# A nanobody against a MucBP domain

An aspartate stood out at this site on the target, a MucBP domain-containing protein from Lactobacillaceae. It placed a negative charge in a loop, beside a patch of leucine, isoleucine and valine side chains.

Target sequence: MEKGSVDVIYVDEHGNVLPGGDLTVVKDNVPVGESYSTTQKDFAGYTFVRMGTGSADVSGKVTPGTQHVIYVYSKNLDPVPEIKRGTVTVVYVDE

Starting nanobody: QVQLQESGGGLVQAGGSLRLSCAASGTIRRRIPRGWYRQAPGKERELVAGIETDGSILYADSVKGRFTISRDNAKNTVYLQMNSLKPEDTAVYYCAVTFTFGEDDGPRYGYWGQGTQVTVSS

Predicted starting complex, target first:
Amino acid sequence: MEKGSVDVIYVDEHGNVLPGGDLTVVKDNVPVGESYSTTQKDFAGYTFVRMGTGSADVSGKVTPGTQHVIYVYSKNLDPVPEIKRGTVTVVYVDE
Amino acid sequence: QVQLQESGGGLVQAGGSLRLSCAASGTIRRRIPRGWYRQAPGKERELVAGIETDGSILYADSVKGRFTISRDNAKNTVYLQMNSLKPEDTAVYYCAVTFTFGEDDGPRYGYWGQGTQVTVSS
Repeated sequence: MEKGSVDVIYVDEHGNVLPGGDLTVVKDNVPVGESYSTTQKDFAGYTFVRMGTGSADVSGKVTPGTQHVIYVYSKNLDPVPEIKRGTVTVVYVDE
Repeated sequence: QVQLQESGGGLVQAGGSLRLSCAASGTIRRRIPRGWYRQAPGKERELVAGIETDGSILYADSVKGRFTISRDNAKNTVYLQMNSLKPEDTAVYYCAVTFTFGEDDGPRYGYWGQGTQVTVSS
């Protein structure tokens, strides 16, 4: 029976693990085809911006080997021009 | 939570040597390799040397024979001995514990130190 694993990690745009975002095992050596899901977290002073390069889907089916779900966050800037009327602007940060 | 602290950087003449240290605190969970990376001005961060979880060691071609990575498990510390330094080695050097370590799959996600400046003058 072929097996697979899934883990999740939460990082900033420089690839650094955020406090409270340590790598967490979601599925550990379970049958391929088993469903998995992960959740986005809130980190004070950060805004979610994208999934990381090479990230597995946030939910799906286990495949052979290890799938890594990678949430990427940008540090909020100070001060930020207020975006009026409910519009959300992604704040860009160079690597 | 893992925290990494580099030390040992500085200014050195070409042909000289430096030894970088990276002390890790906290629990390193899963098979995250330890490694040294560097970033020169205007360049992307590149792998310099790394130790895989199975103990295998990798070096960038540009440093083979001159740099040596080692670790002291009792002190939870990784070292980079840099000999025969060249001006081209000038960069900020970062140690890292990443969930992937390797040549072709290496997103640089994981635990990173603040970096230590190494400057090699002619």

Nothing was assayed; all structures and effects on binding were computed predictions.

In the starting model, the binder made most of its contacts through Phe99, Tyr109, Gly110 and Tyr111 of its CDR3 loop. Each mutant was made from, and compared with, the best design so far, called the template. All changes were in the binder, whose residues are numbered sequentially rather than by an antibody scheme.

## The CDR3 loop

The first change was Phe99→Leu, where the phenyl ring had rested on target Ile9, Leu23, His68 and Ile70. Relative to the starting design, it made the predicted interaction much stronger. Leucine kept all these partners except Ile9. Elsewhere, binder Ile32 reached target Leu23, and binder Gln1 lost a backbone hydrogen bond to target Asp22. The smaller hydrophobic side chain probably let the surfaces settle together more closely. This mutant became the template.

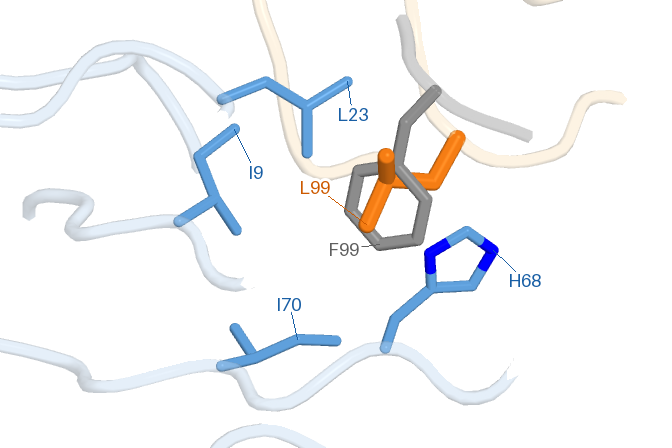
Phe99→Leu is shown with the old side chain in gray, the new one in orange, and target Ile9, Leu23, His68 and Ile70 in blue. Here and below, any dashes link polar atoms that lie close in one sampled model; the discussion ignores those that don't recur across predictions.

Arg108→Pro replaced a residue that only grazed target Gly15. Under this change, the predicted affinity moved upward. Proline made equally little contact, but the backbone of binder Asp105 gained a hydrogen bond to target Thr53. Because proline restricts backbone rotation, it may have steadied a useful loop shape. The change was carried forward.

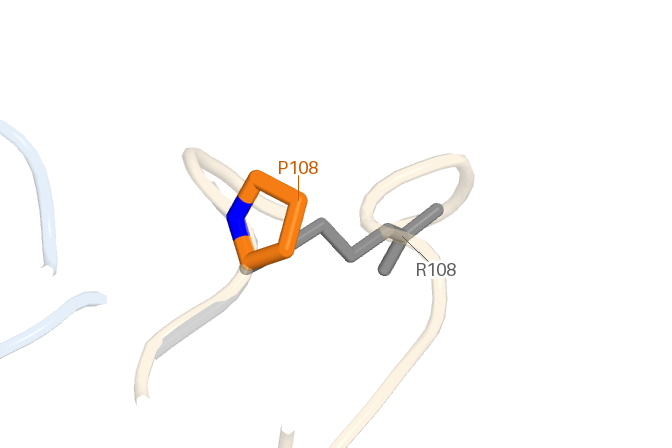
Arg108→Pro is shown with no target residue near enough to draw.

Tyr111→Phe removed the hydroxyl from a residue that lay against target Val17 and Asp22 and hydrogen-bonded to Asp22 and the Leu23 backbone. When it was introduced, modelled binding declined sharply. The ring kept its packing, but the hydrogen bonds vanished, and binder Arg30 lost target Asp7, Leu23 and Val25. New contacts from binder Arg29 to target Val25 and from binder Leu99 to target Ile9 did not compensate. The hydroxyl appeared to be an anchor, and tyrosine stayed.

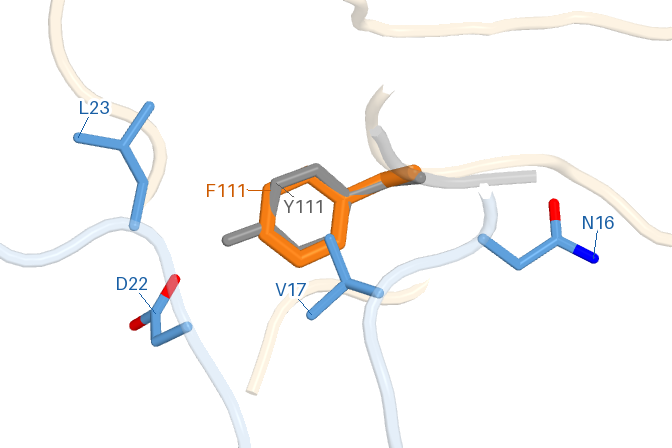
Tyr111→Phe is shown beside target Asn16, Val17, Asp22 and Leu23.

Leu99→Pro altered the residue seated on target Leu23, His68 and Ile70. Relative to the template, it made the predicted interaction far weaker. No reliable bound arrangement emerged, and the mutant was dropped. Proline has less reach than leucine and lacks a backbone amide hydrogen, so it may have both uncovered the patch and distorted the base of CDR3.

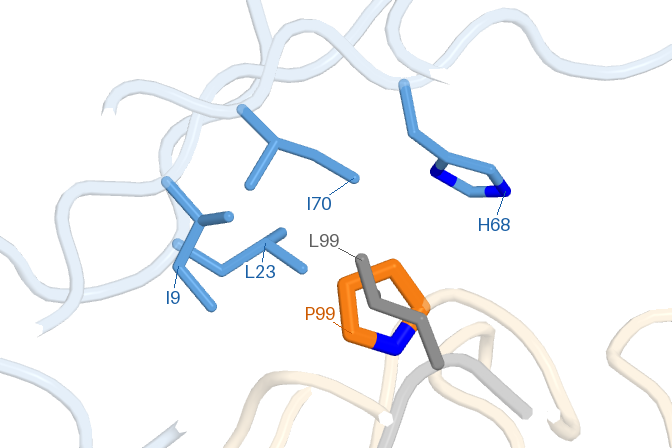
Leu99→Pro is shown with target Ile9, Leu23, His68 and Ile70.

## CDR1 and the neighboring CDR3 positions

Arg31→Asn/Thr100→Gly changed a residue in CDR1 and another in CDR3, neither in steady contact with the target. The computed affinity hardly moved. The new residues also made no lasting contact, which may explain the tolerance, although binder Asp105 lost its hydrogen bond to target Thr53. The template was retained.

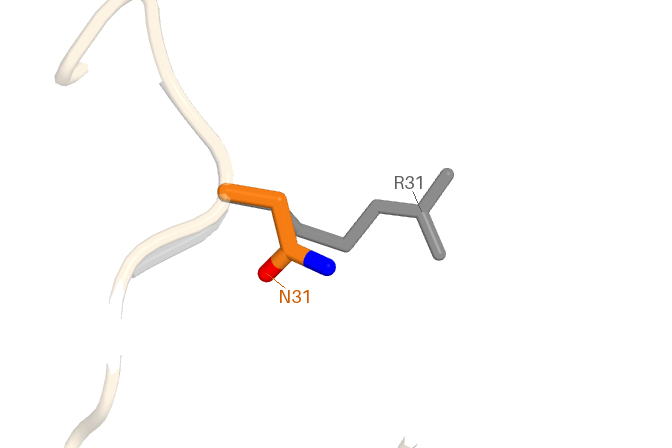
Arg31→Asn is shown without target residues, none being close enough.

Tyr111→Trp put a larger ring in place of the tyrosine that engaged target Val17, Asp22 and the Leu23 backbone. Predicted binding declined steeply. Tryptophan touched target Ile9, Val17, Asp22 and Leu23 and still hydrogen-bonded to Asp22, but the bond to the Leu23 backbone was gone. Binder Leu99 also traded target Leu23 for Ile9. Broader contact apparently could not replace the polar geometry of tyrosine, which was kept.

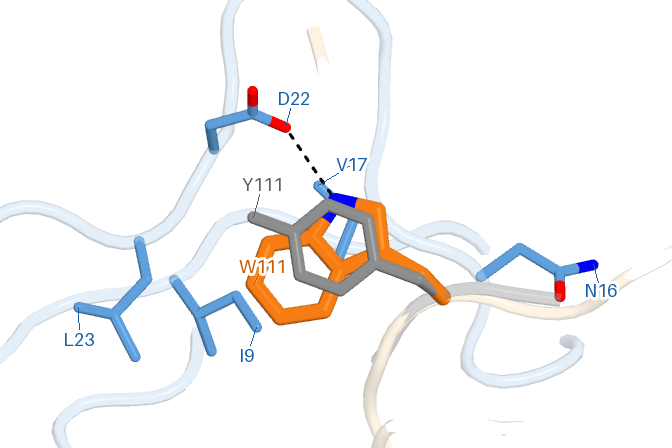
Tyr111→Trp is shown among target Ile9, Asn16, Val17, Asp22 and Leu23.

Arg31→Asn/Thr98→Val again paired CDR1 and CDR3 positions that had no steady hold on the target. Together the changes made the predicted interaction stronger. Neither new residue formed a lasting contact, so the contacts did not explain the gain. Valine has the shape of threonine without the hydroxyl and might have improved packing within the binder, but neither change was tested alone. Both entered the template.

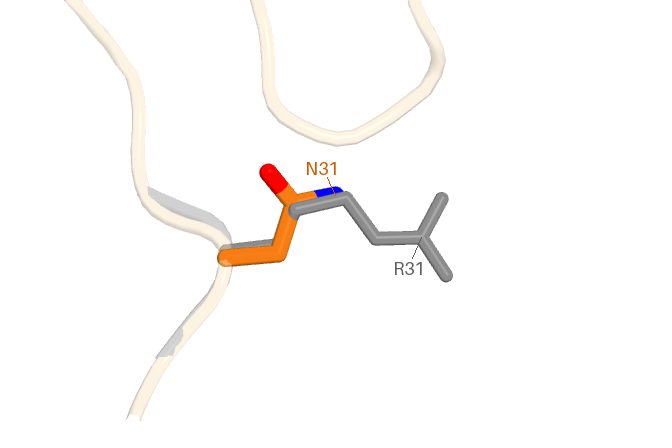
Arg31→Asn, one change of this pair, is shown with no target residue in range.

## Around target Leu23

Ile32→Leu moved the branch point of a CDR1 side chain that leaned on target Leu23. The expected affinity stayed about level. The new leucine only brushed Leu23, and binder Leu99 lost that contact, while binder Arg30 gained a hydrogen bond to the backbone of target Lys27. These effects may have offset one another. The template kept isoleucine.

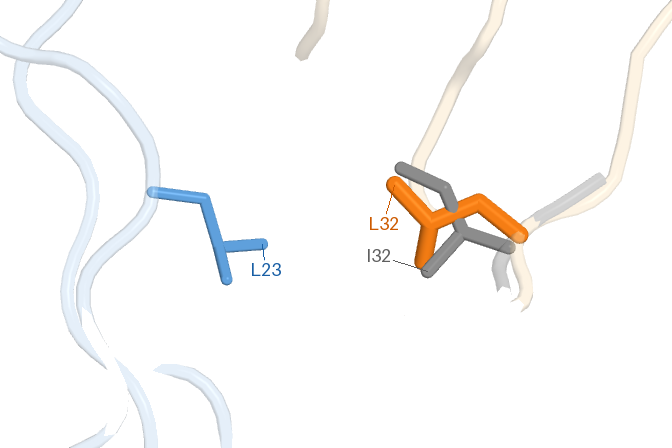
Ile32→Leu is shown next to target Leu23.

Ile32→Asn/Leu99→Phe changed residues that shared target Leu23, with Leu99 also covering target His68 and Ile70. When the pair was introduced, modelled binding declined greatly. Asn32 scarcely reached Leu23, and Phe99 met Ile9, Leu23 and His68 but not Ile70. Binder Arg30 lost its salt bridge to target Asp7 and its contact with Leu23, which binder Arg29 now touched. A polar amide was probably a poor partner for the target's leucine, although this mutant alone could not separate the changes. It was discarded.

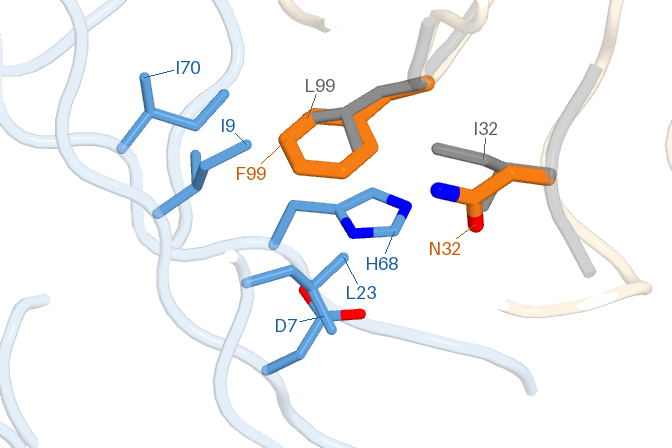
Ile32→Asn/Leu99→Phe is shown with target Asp7, Ile9, Leu23, His68 and Ile70.

Leu99→Phe alone restored the original ring over target Leu23, His68 and Ile70. It made the predicted interaction weaker. The ring added target Ile9, but binder Ile32 lost Leu23, again suggesting that bulk at position 99 held CDR1 away. The predicted loss was smaller than in the double mutant, implying that Asn32 had carried its own cost there. Leucine remained.

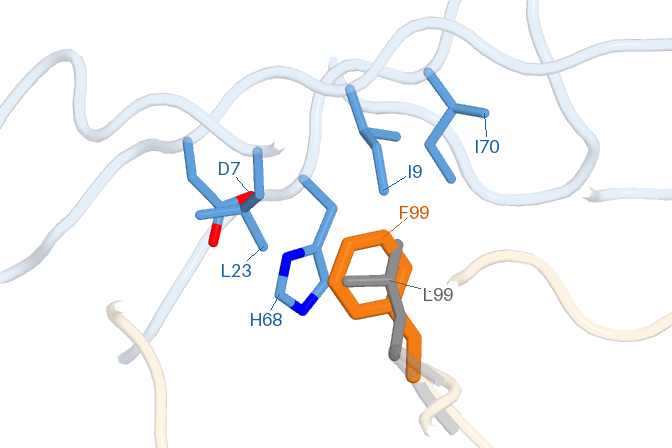
Leu99→Phe is shown with target Asp7, Ile9, Leu23, His68 and Ile70.

## Along the target loop from Gly15 to Asp22

Gly110→Ser added a side chain where the binder's backbone hydrogen-bonded to the backbones of target Gly15 and Val17. The computed affinity moved far downward, and the mutant could not be placed reliably on the target. Glycine probably allowed a close approach, or a backbone conformation, that a side chain hindered. The template was unchanged.

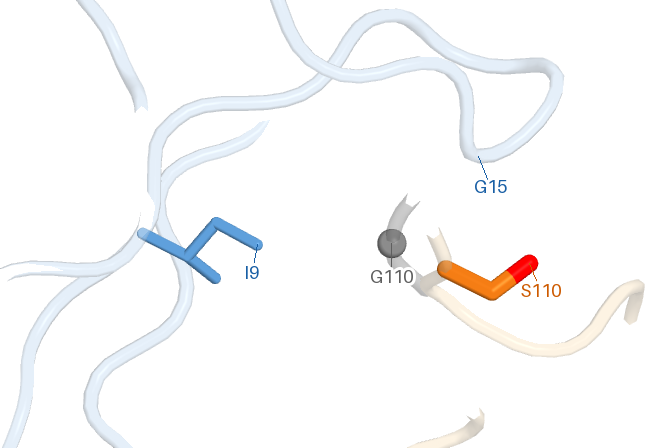
Gly110→Ser is shown near target Ile9 and Gly15.

Gly106→Asp/Gly110→Arg put charges at a glycine that skimmed target Thr53 and at the glycine paired with target Gly15 and Val17. Predicted binding declined severely, with no dependable model of the complex. The serine mutant suggested that losing Gly110 could suffice for this, but the effect of Asp106 remained unknown. Neither change was kept.

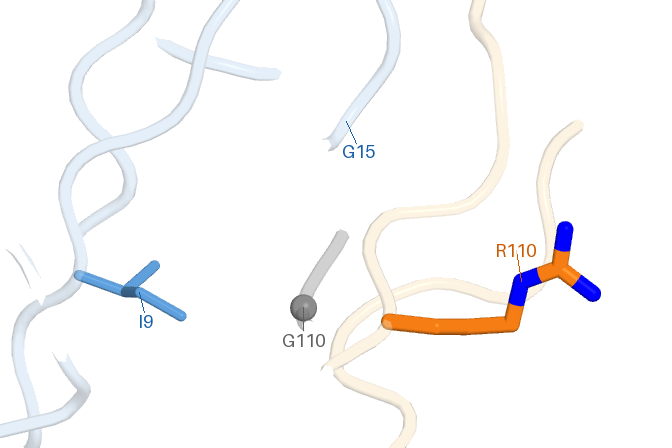
Gly110→Arg is shown near target Ile9 and Gly15.

Tyr111→Ser kept a hydroxyl but removed the ring that lay on target Val17 and Asp22. It made the predicted interaction much weaker and left the binding geometry uncertain. Serine was presumably too short to pack there or to reach the tyrosine's hydrogen-bond partners. Taken with the phenylalanine and tryptophan mutants, this pointed to a need for both the ring and its precisely placed hydroxyl. Tyrosine stayed.

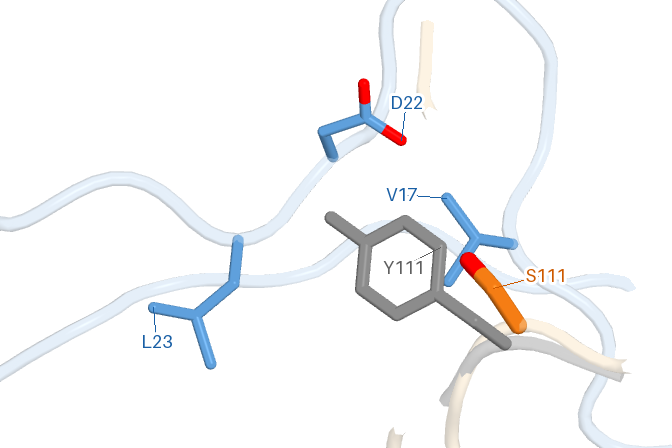
Tyr111→Ser is shown with target Val17, Asp22 and Leu23.

## The strand surface and its borders

Tyr109→Arg replaced a residue that nestled against target Val11, Gly15, Gly52 and Ile70 and hydrogen-bonded to the Thr53 backbone. The modelled affinity dropped sharply. Arginine preserved the hydrogen bond but none of the packing; the binder shifted, and its Arg30 lost target Leu23. This largely nonpolar surface seemed to suit a flat ring better than a flexible, charged chain. The mutant was set aside.

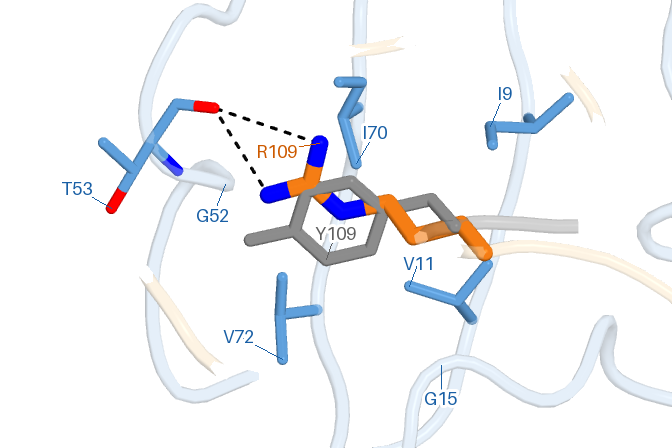
Tyr109→Arg is shown among target Ile9, Val11, Gly15, Gly52, Thr53, Ile70 and Val72.

Arg30→Phe/Gly110→Trp changed the backbone-paired glycine along with a CDR1 arginine that formed salt bridges to target Asp7 and Asp28 and lay across Leu23 and Val25. Predicted binding declined heavily. Phe30 found no steady partner. Trp110 retained the backbone bonds to target Gly15 and Val17, but the binder moved, and its Ile32 and Leu99 gave up target Leu23, which its Phe101 now touched. Lost charge pairing and added bulk could each have contributed, and neither change was adopted.

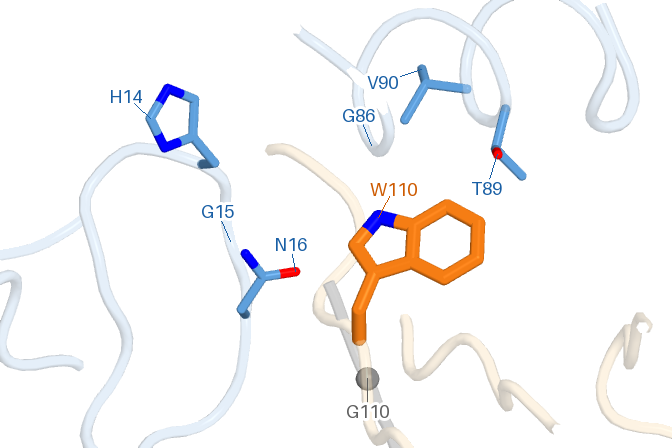
Gly110→Trp is shown with the old binder laid onto the new pose, near target residues including His14, Gly15 and Asn16.

Leu99→Asn offered target Leu23, His68 and Ile70 a polar side chain of about the same size as their previous partner. It made the computed interaction far weaker, and no trustworthy arrangement was found. Size alone thus seemed insufficient: burying an amide on this mostly hydrophobic patch would probably strip away its water with little in return. Leucine was retained.

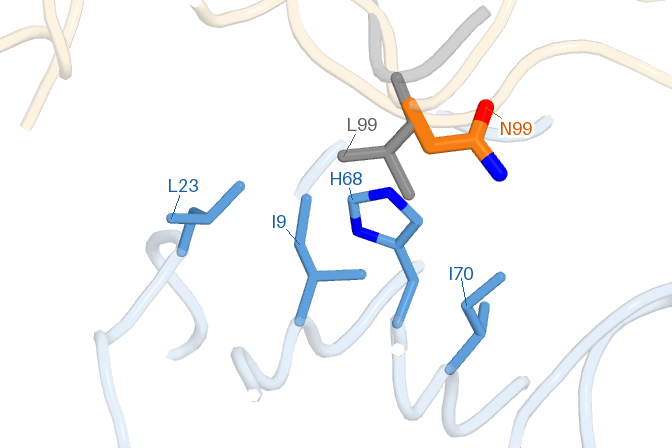
Leu99→Asn is shown with target Ile9, Leu23, His68 and Ile70.

Tyr109→Asn/Tyr111→Trp replaced both the tyrosine on target Val11, Gly15, Gly52 and Ile70 and the tyrosine on target Val17 and Asp22. The predicted affinity moved far downward, and the complex could not be modelled with confidence. Trp111 had already been unfavorable alone; losing the ring at position 109 may have added to the cost. The mutant was not kept.

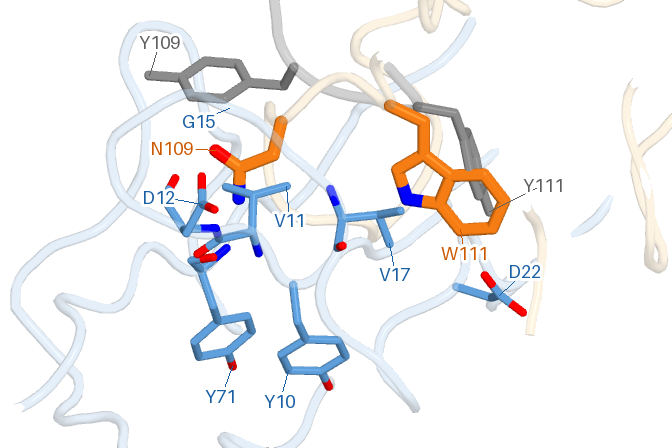
Tyr109→Asn/Tyr111→Trp is shown laid onto the earlier design's pose, with target residues including Val11, Gly15, Val17 and Asp22.

## The interface as a whole

The best design carried Arg31→Asn/Thr98→Val/Phe99→Leu/Arg108→Pro. It was predicted to bind far better than the starting nanobody, and its interface was modelled with confidence.

Final sequence: QVQLQESGGGLVQAGGSLRLSCAASGTIRRNIPRGWYRQAPGKERELVAGIETDGSILYADSVKGRFTISRDNAKNTVYLQMNSLKPEDTAVYYCAVVLTFGEDDGPPYGYWGQGTQVTVSS

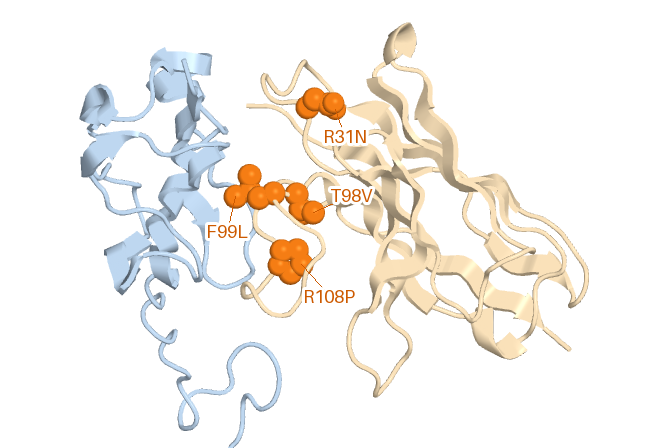
The final complex is shown with the target in pale blue, the binder in pale orange, and side chains that differ from the start as orange spheres.

The predictions favored a binder anchored by Tyr109, Gly110 and Tyr111. Position 109 supplied a ring for the surface around target Val11 and Ile70, glycine paired its backbone with target Gly15 and Val17, and Tyr111 hydrogen-bonded to target Asp22 and the Leu23 backbone. Around target Leu23, they favored medium-sized aliphatic side chains: leucine at binder position 99 and isoleucine or leucine at 32. Binder Arg30 complemented target Asp7 and Asp28, although its contribution was never isolated. Proline at 108 and the Asn31/Val98 pair helped with little or no direct contact.

The changes to avoid, by the same predictions, were a side chain at 110, replacement of either tyrosine, and a polar residue, proline or phenyl ring at 99.